# Problems in Binding a Chagasin-Domain Protein: Mutations in an Antibody Fv

The target is the proteinase inhibitor I42 chagasin domain-containing protein from an unclassified Spirochaetota.

Target sequence: MLFACAVKPAVTVTDVDNGTKVEIQSGEFLAVKLEAQLGTGYGWKVVSESEELVLKGEPEQVSKQGHKPGGPDIQTFKFKAVKKGETTLRLQYIEAWKKKSKPLKEYTITVIVK

Starting Fv (VH and VL), the first incumbent, with residues numbered sequentially along each chain: VH: EVQLVESGGGLIQPGGSLRLSCAASGFTYDGSIDSWVRQAPGKGLEWVSVITAKGKTYYADSVKGRFTISRDNSKNTLYLQMSSLRAEDTAVYYCARVESPSQIYWGQGTMVTVSS VL: DIQMTQSPFTLSASVGDRVTITCRASQSVYDVLNWYQQKPGKAPKLLIYAASRLASGVPSRFSGSESGTDFTLTISSLQPEDFATYYCQQHFSNPYTFGQGTKVEIK

In silico complex, binder last:
């Protein structure tokens, strides 16, 4: 039987998982789903670099409460695990139009690729 | 082997206070998420509170302002401070520790009865 | 709050039966959904995480699936030890709500 290489994530992490450690197999996907208020000009940005994880595609954005402008949204970042090892994945909640603004929040997880 | 042991339950009058403890063993602390979940007699499970690895806390609306979750990492112990207790808080209280999305450990529960 | 509506509330079945339990979320929780088994007097036990993945040590007769906001737990061939109450829980958004439970009873 052929198992299609599903793009469905093996592991999904959210806001409450900040600061944890997760394990994932090579070739599998990790999804990071974080709450944002994109109408404020703030959004999550990946600020770490890694040989173990490759960000796939543009981050998805879905309103948590449907089509309400200025309400909370969910940003989804999908990573493919491509090399065994341990890496720290960091994202910052930052004002996208300012080049040197300070982040309001950080999100960090340790990812072990086996 | 991972073990979680709750203690501190008992009979209390409405308006009273109680502190629950959950002692964890068999872990090296390494960024876990700890929760309290309760179950009233004959009823379903109800999430109560969570503390993240970074120490951020979240509460169910039914307990917000009355309950406080905390953790002492040096003692590997999770706490739930309950105040202004009501009859509807009567339940078995479980602690749970999330090691990974695939691995959740639970204690055996401690009974809290709030009655006049 | 995200409501999780389970059905049925009670299910009578015989050993060997295929059992299906459903859980509907009132809004999207993506795949951030767990299934638990609970036997009388015991703590819950994780069966399924990420809507469809088996937790450690769980027999392969258990499976989970999703379609939109509908989630299904299936037991392919019910065993005597599977008579228990089953709960879904979303942990996507606070409060991390459980379904009301489905009690699987011997017929």
């Amino acid at each position: 039987m052929l198992f299609a290489c599903a793009v469905k994530p093996a592991v999904t992490v959210t806001d409450v998982d900040n600061g944890t450690k997760v394990e994932i197999q090579s070739g599998e996907f990790l999804a990071v789903k974080l709450e944002a208020q994109l109408g404020t000009g703030y959004g999550w940005k990946v600020v770490s670099e890694s040989e173990e994880l490759v960000l796939k595609g543009e981050p998805e954005q879905v309103s948590k409460q449907g089509h309400k402008p200025g309400g909370p949204d969910i940003q989804t970042f999908k990573f493919k695990a491509v090399k065994k090892g341990e890496t720290t994945l960091r994202l910052q909640y930052i004002e996208a139009w300012k080049k040197k603004s300070k982040p309001l929040k950080e999100y960090t997880i340790t990812v072990i690729v086996k | 082997e991972v073990q979680l042991v709750e203690s501190g339950g008992g009979l209390i009058q409405p308006g009273g206070s109680l502190r629950l403890s959950c002692a964890a063993s068999g872990f090296t602390y390494d960024g876990s998420i700890d929760s309290w979940v309760r179950q009233a007699p004959g009823k379903g499970l109800e999430w109560v509170s969570v503390i993240t690895a970074k120490g951020k806390t979240y509460y169910a609306d039914s307990v917000k302002g009355r309950f406080t979750i905390s953790r002492d990492n040096s003692k590997n112990t999770l706490y739930l401070q309950m105040s202004s207790l009501r009859a509807e808080d009567t339940a078995v209280y479980y602690c749970a520790r999330v090691e990974s999305p695939s691995q959740i450990y639970w204690g055996q529960g401690t009974m809290v009865t709030v009655s006049s | 709050d995200i409501q999780m509506t389970q059905s049925p509330f009670t299910l009578s079945a015989s050993v060997g039966d295929r059992v299906t339990i459903t859980c509907r979320a009132s809004q999207s929780v993506y795949d951030v959904l767990n299934w638990y088994q609970q036997k009388p007097g015991k703590a819950p036990k994780l069966l399924i995480y990420a809507a469809s993945r088996l937790a450690s040590g769980v027999p392969s007769r258990f499976s989970g699936s999703e379609s939109g906001t509908d989630f299904t737990l299936t037991i392919s061939s019910l065993q005597p030890e599977d008579f228990a109450t089953y709960y879904c829980q979303q942990h996507f958004s606070n409060p991390y709500t459980f379904g009301q439970g489905t009690k699987v009873e011997i017929k």

Everything said here about binding is a prediction drawn from a modelled interface; structures and outcomes alike are computed, not measured.

## VL Phe92→Leu with VL Ser93→Pro

Problem: Two neighbours in CDR-L3 of the starting design change together. Phe92 becomes Leu, exchanging an aromatic ring for a smaller aliphatic chain, and Ser93 becomes Pro, which has no hydroxyl. How does this mutant compare with the incumbent?

Solution: It is predicted to weaken binding by a large margin, so the starting design remains the incumbent. There, VL Phe92 packs against target Thr14, Lys33 and Ile74, while VL Ser93 hydrogen-bonds to target Lys64. The mutant gives no pose reliable enough to show what replaces these contacts. Leu offers less surface than Phe, and Pro cannot supply a side-chain hydrogen bond, so both mutations may contribute. Made together, they cannot be given separate shares of the loss.

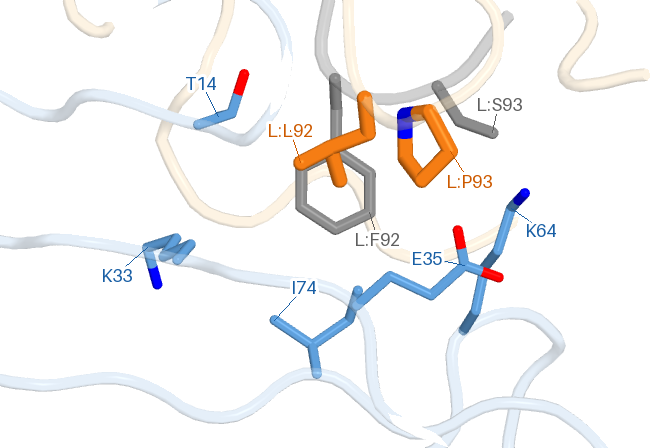
VL Phe92→Leu and VL Ser93→Pro near target Thr14, Lys33, Lys64 and Ile74, with the old side chains in gray, the new ones in orange and the target's residues in blue. The close-ups each come from a single predicted structure, whose polar contacts are dashed; the text follows the consensus of the predictions, so the two can differ.

## VL Tyr30→Thr

Problem: Tyr30 lies in CDR-L1. Thr keeps a hydroxyl but removes the aromatic ring. What does this single mutation do to the incumbent?

Solution: The predicted effect is strongly negative, and the mutation is not kept. In the incumbent, VL Tyr30 lies against target Lys33. The mutant's modelled pose is too uncertain to say what Thr30 touches. Because nothing else changes, the loss belongs to this position. A likely reason is that Thr is too small to cover the lysine as the tyrosine ring does.

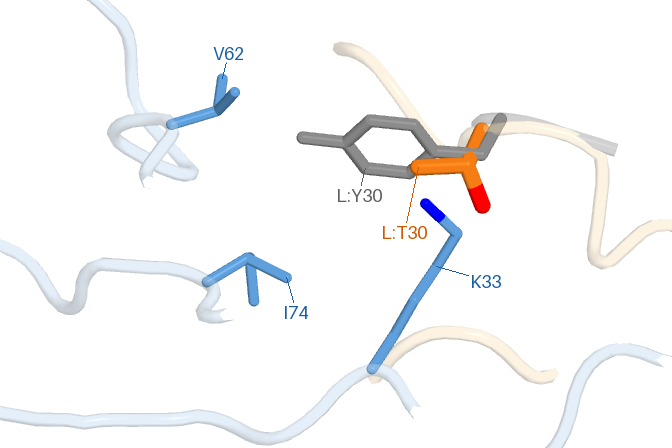
VL Tyr30→Thr, shown with target Lys33, Val62 and Ile74.

## VH Tyr58→Lys with VL Asn94→Leu

Problem: One mutation falls in each chain. In CDR-H2, aromatic Tyr58 becomes positively charged Lys; in CDR-L3, polar Asn94 becomes nonpolar Leu. Does the pair help or hurt?

Solution: The mutant comes out far ahead in the prediction and becomes the new incumbent. VH Tyr58 had only a marginal contact with target Asp15, and Lys58 makes no steady one. VL Asn94 had no steady partner, whereas Leu94 packs against target Val16, a sensible match of nonpolar side chains.

The whole pose also shifts. VH Glu99 gains a backbone-to-backbone hydrogen bond with target Lys21, and VH Ser100 packs on Lys21 and hydrogen-bonds to target Glu23. In exchange, VH Thr52 leaves Val16, VH Lys54 leaves Gly19 and VL Val32 leaves Thr14. The model does not show which mutation drives the shift, so the credit stays shared.

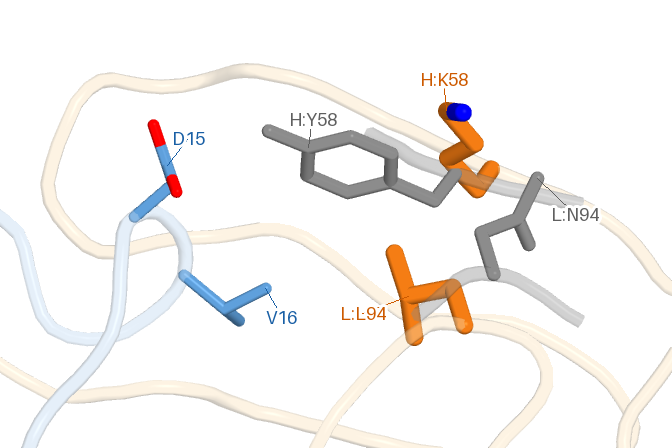
VH Tyr58→Lys and VL Asn94→Leu near target Asp15 and Val16.

## VH Gln103→Ser with VL Tyr30→Trp

Problem: In CDR-H3, Gln103 becomes the shorter Ser. In CDR-L1, Tyr30 becomes Trp, a larger aromatic. Where does the mutant land against the new incumbent?

Solution: It falls plainly behind in the prediction, and the incumbent stands. VH Gln103 hydrogen-bonds to target Lys21; Ser103 loses that bond and makes only a glancing contact with target Glu23. VL Trp30 still packs on target Lys33, as Tyr30 did. The visible loss is therefore on the VH side, perhaps because Ser is too short to reach the lysine. The pairing still leaves open whether Trp30 also costs something.

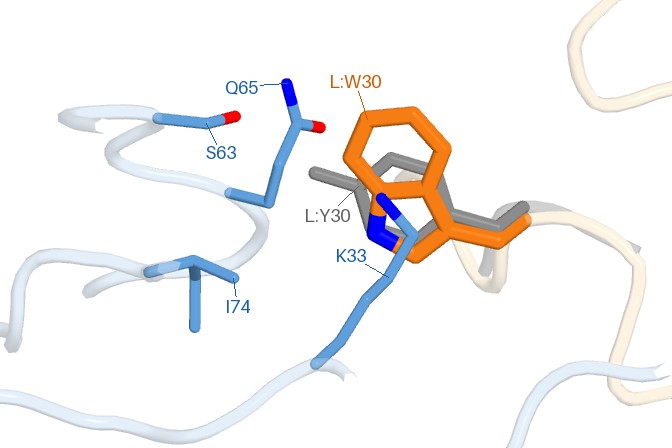
VL Tyr30→Trp, shown with target Lys33, Ser63, Gln65 and Ile74.

## VL Val32→Leu

Problem: Val32, in CDR-L1, becomes Leu, another nonpolar side chain with one more carbon. Does so small a change matter?

Solution: The modelled interface deteriorates sharply, and Val32 is retained. The local contact survives, since both Val32 and Leu32 pack on target Thr12. The losses appear in the other chain: VH Glu99 drops its backbone hydrogen bond with target Lys21, and VH Ser100 loses its contacts with Lys21 and Glu23. The extra bulk may disturb how the Fv settles on the target, but the contacts do not show how.

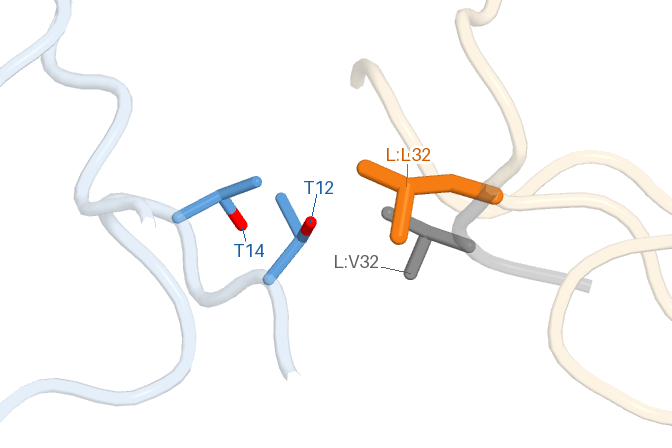
VL Val32→Leu beside target Thr12 and Thr14.

## VH Gly31→Gln with VH Ser32→Tyr

Problem: Two adjacent small residues in CDR-H1 grow. Gly31 becomes Gln and Ser32 becomes Tyr. Does the added surface change the prediction?

Solution: Hardly at all: the mutant ranks about level with the incumbent, which is kept. VH Gly31 only grazes target Gly19 and Thr20, while Gln31 packs on Gly19. VH Ser32 has a marginal contact with Thr20, and Tyr32 does no better. The new side chains add little firm contact for their size, which fits the flat result.

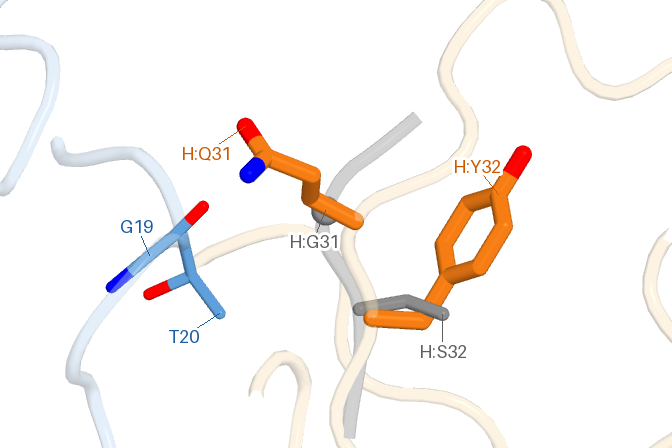
VH Gly31→Gln and VH Ser32→Tyr near target Gly19 and Thr20.

## VH Val98→Ile with VL Tyr96→Trp

Problem: Val98 in CDR-H3 becomes the slightly larger Ile, and Tyr96 in CDR-L3 becomes Trp. Both mutations enlarge a side chain. What follows?

Solution: This mutant is predicted to strengthen binding, by a clear but not large step, and it becomes the incumbent. Neither Val98 nor Ile98 in VH touches the target steadily. VL Tyr96 packs on target Val16, and so does Trp96. The broader ring system may cover the valine better, but the list of contacts is essentially unchanged and the two mutations were not separated.

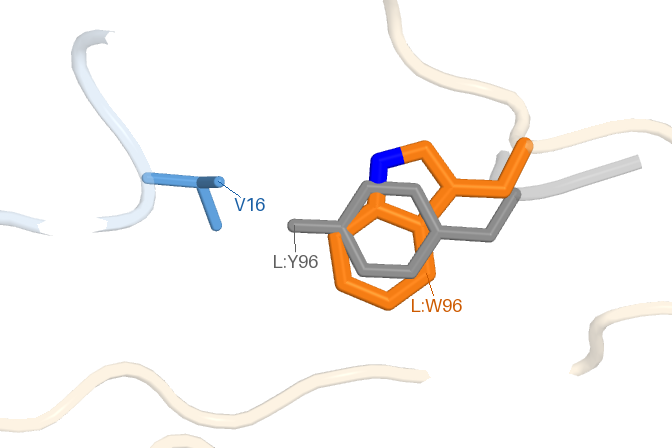
VL Tyr96→Trp against target Val16.

## VL Arg53→His

Problem: Arg53, in CDR-L2, becomes His, a shorter side chain with a weaker claim to positive charge. Is the arginine needed?

Solution: The prediction barely moves, so the incumbent keeps Arg53. That residue packs on target Ala10 and forms a salt bridge with target Glu28. His53 packs on Pro9 instead and hydrogen-bonds to Glu28. Holding on to a polar link with the acid may be why the exchange costs so little.

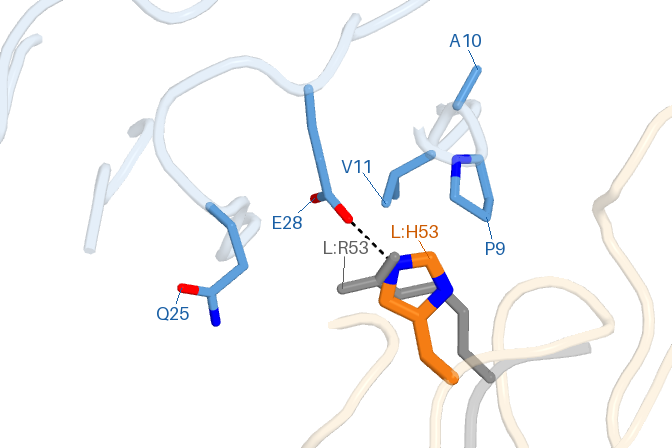
VL Arg53→His among target Pro9, Ala10, Val11, Gln25 and Glu28.

## VL Asp31→Arg with VL Trp96→Phe

Problem: In CDR-L1, Asp31 changes from negative to positive as Arg. In CDR-L3, Trp96 becomes Phe, a smaller aromatic. How do they fare together?

Solution: The predicted effect is plainly negative, and neither mutation is carried forward. VL Asp31 hydrogen-bonds to target Thr12; Arg31 loses that bond and sits close to target Lys8, where like charges should repel. VL Phe96 still packs on Val16. Elsewhere, VH Ile33 loses Val16 and VL Phe92 loses Ile74. The charge clash is a plausible cause, though Phe96 may share the blame.

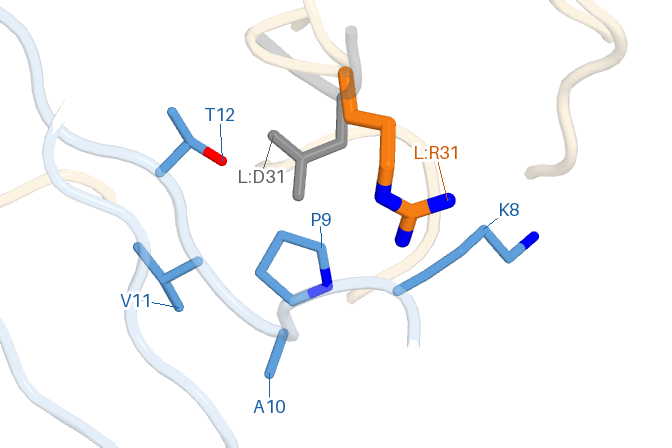
VL Asp31→Arg near target Lys8, Pro9, Ala10, Val11 and Thr12.

## VH Lys54→Gln with VL Tyr30→Lys

Problem: Lys54 in CDR-H2 gives up its charge as Gln, while Tyr30 in CDR-L1 gains one as Lys. What does the pair do to the incumbent?

Solution: It comes out far behind in the prediction, and the incumbent is unchanged. VH Gln54 still packs on target Asn18, as Lys54 did. VL Lys30 still touches target Lys33, but now sets one positive charge beside another. The pose shifts, and VL Phe92 loses Ile74. Repulsion at Lys33 is the likelier explanation, although the pairing does not prove Gln54 harmless.

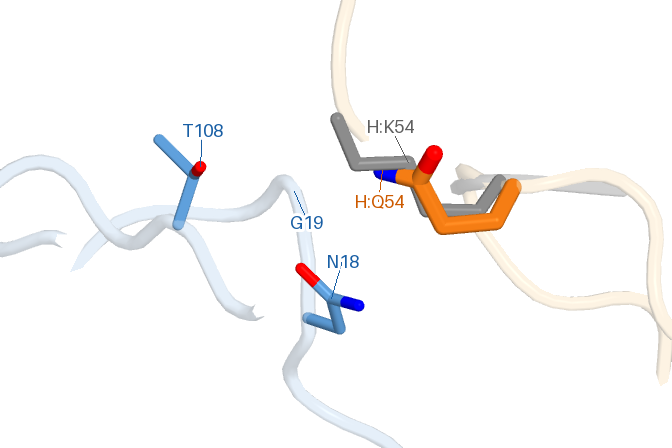
VH Lys54→Gln near target Asn18, Gly19 and Thr108.

## VH Glu99→Lys with VH Gln103→Thr

Problem: Both mutations are in CDR-H3. Glu99 reverses its charge as Lys, and Gln103 shortens to Thr. Can the loop absorb them?

Solution: Apparently so, since the mutant is predicted to bind about as well as the incumbent, which stays in place. The contacts do change. VH Glu99 loses its backbone hydrogen bond with target Lys21, leaving Lys99 only a slight contact with Thr20 and Lys21. VH Gln103 loses its hydrogen bond to Lys21, and Thr103 finds no steady partner. Meanwhile VH Asp30 forms a salt bridge with Lys21, and this new pairing of opposite charges may offset the losses.

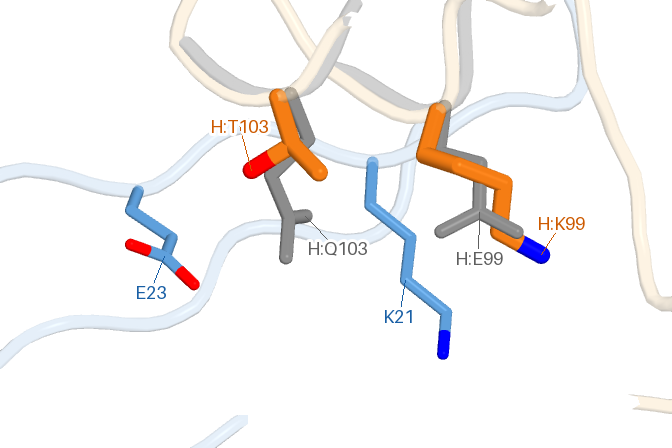
VH Glu99→Lys and VH Gln103→Thr near target Lys21 and Glu23.

## VL Asp31→Glu with VL Arg53→Gly

Problem: Asp31 in CDR-L1 becomes Glu, keeping its charge on a longer chain. Arg53 in CDR-L2 becomes Gly and loses its side chain altogether. What is the result?

Solution: The modelled interface deteriorates badly, and both mutations are dropped. VL Glu31 keeps the hydrogen bond to target Thr12 and adds packing on Lys8 and Pro9. VL Gly53 has no steady contact, so the packing on Ala10 and the salt bridge with Glu28 vanish. VL Phe92 gains Lys33, but VH Ser102 loses Glu23 and VH Gln103 loses Lys21. The bare glycine is the more visible deficit, though Glu31 cannot be cleared.

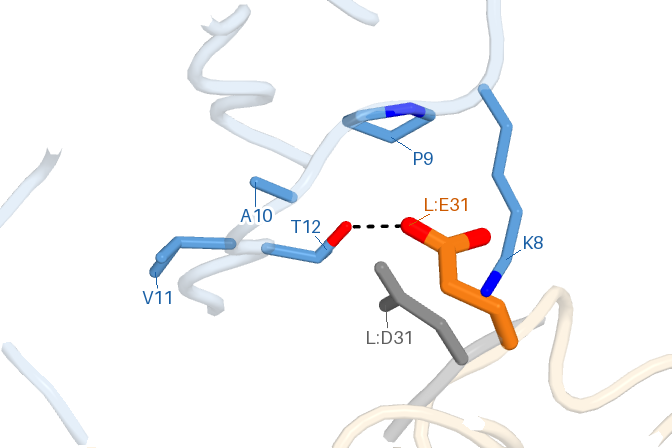
VL Asp31→Glu near target Lys8, Pro9, Ala10, Val11 and Thr12.

## VH Ser100→Gln with VL Arg53→Lys

Problem: Ser100 in CDR-H3 becomes the longer, still polar Gln. Arg53 in CDR-L2 becomes Lys, keeping its positive charge. Is there a net change?

Solution: Almost none is predicted, and the incumbent is kept. VH Gln100 packs on target Lys21, Val22 and Glu23, and hydrogen-bonds to both the side chain and the backbone of Glu23. VL Lys53 moves its packing from Ala10 to Val11 but preserves the salt bridge with Glu28. Against these gains, VH Glu99 and Gln103 lose their hydrogen bonds with Lys21, and VH Ser102 loses its bond to Glu23. Gains and losses seem to balance.

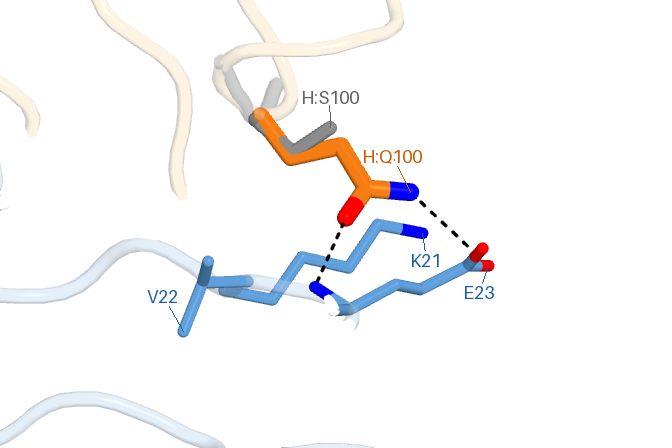
VH Ser100→Gln near target Lys21, Val22 and Glu23.

## VH Ala53→Asn with VH Glu99→Met

Problem: Small Ala53 in CDR-H2 becomes the larger, polar Asn, and Glu99 in CDR-H3 becomes uncharged Met. How does the incumbent take it?

Solution: Poorly: the mutant is predicted to weaken binding greatly, and it is set aside. In the incumbent, VH Ala53 packs on target Gly19, and VH Glu99 makes its backbone hydrogen bond with Lys21. No trustworthy pose shows what follows. Asn may be too bulky beside Gly19, but this remains a guess, as neither mutation was tried alone.

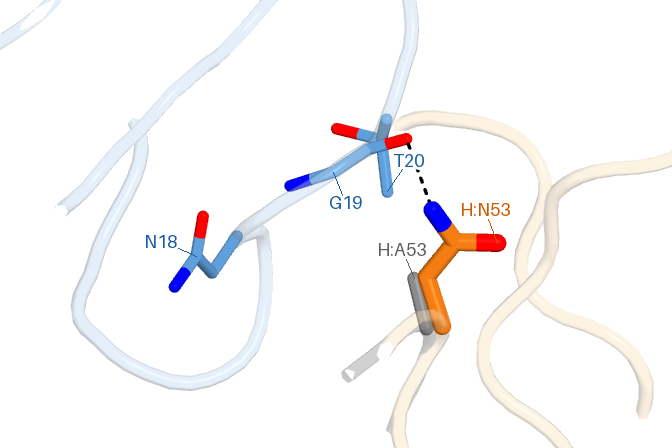
VH Ala53→Asn near target Asn18, Gly19 and Thr20.

## VL Asp31→Asn

Problem: Asp31 in CDR-L1 becomes Asn, similar in size but neutral. What does removing the charge do?

Solution: The modelled interface improves clearly, and the mutant becomes the incumbent. VL Asn31 keeps the hydrogen bond to target Thr12 and adds hydrogen bonds to the backbone of Pro9 and Ala10. As the only mutation, it earns the credit. A short, neutral amide appears to suit this stretch better than a charged group.

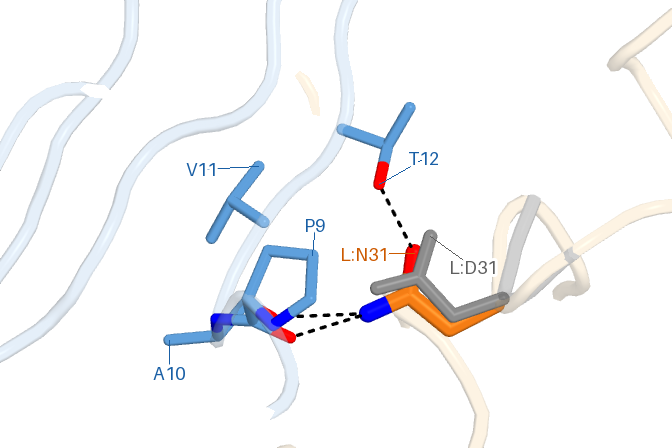
VL Asp31→Asn near target Pro9, Ala10, Val11 and Thr12.

## The resulting design

The best design overall carries VH Tyr58→Lys and Val98→Ile with VL Asn31, Leu94 and Trp96, and is predicted to bind far more strongly than the start.

Final Fv: VH: EVQLVESGGGLIQPGGSLRLSCAASGFTYDGSIDSWVRQAPGKGLEWVSVITAKGKTKYADSVKGRFTISRDNSKNTLYLQMSSLRAEDTAVYYCARIESPSQIYWGQGTMVTVSS VL: DIQMTQSPFTLSASVGDRVTITCRASQSVYNVLNWYQQKPGKAPKLLIYAASRLASGVPSRFSGSESGTDFTLTISSLQPEDFATYYCQQHFSLPWTFGQGTKVEIK

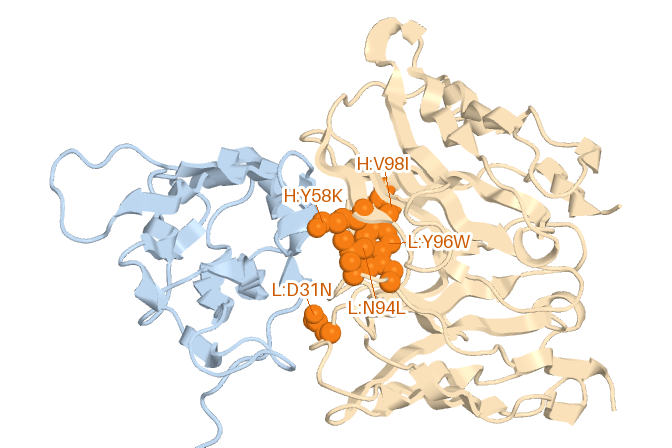
The whole final complex, with the target in pale blue, the binder in pale orange and the side chains that differ from the start as orange spheres.

## What this target wants from a binder

The predictions favor an aromatic residue at VL 30, over target Lys33. Tyr is the best tried: Thr alone fails badly, Lys fares badly in a pair, and Trp keeps the contact but was tested only in a losing pair. VL 92 also looks best left as Phe, though Leu was tried only beside Pro93.

Around target Val16, nonpolar surface seems welcome. Leu at VL 94 and Trp at VL 96 both arrived in improved pairs, so their individual value is likely rather than shown. VL 32 should stay Val, since Leu alone is costly.

VL 31 wants a short, neutral, polar side chain, and Asn is the clearest single gain. Arg there risks repulsion from target Lys8. VL 53 needs a side chain that can reach target Glu28: Arg, His and Lys all serve, while Gly coincides with a large loss.

On the heavy chain, CDR-H3 meets target Lys21 and Glu23 through polar and backbone contacts. These are partly interchangeable, since some mutants lose several and still hold level. VH 53 is safest small, beside target Gly19, though the evidence comes from one pair. Above all, avoid placing new positive charge against the target's lysines at VL 30 and VL 31, and avoid stripping away side chains that already cover the target.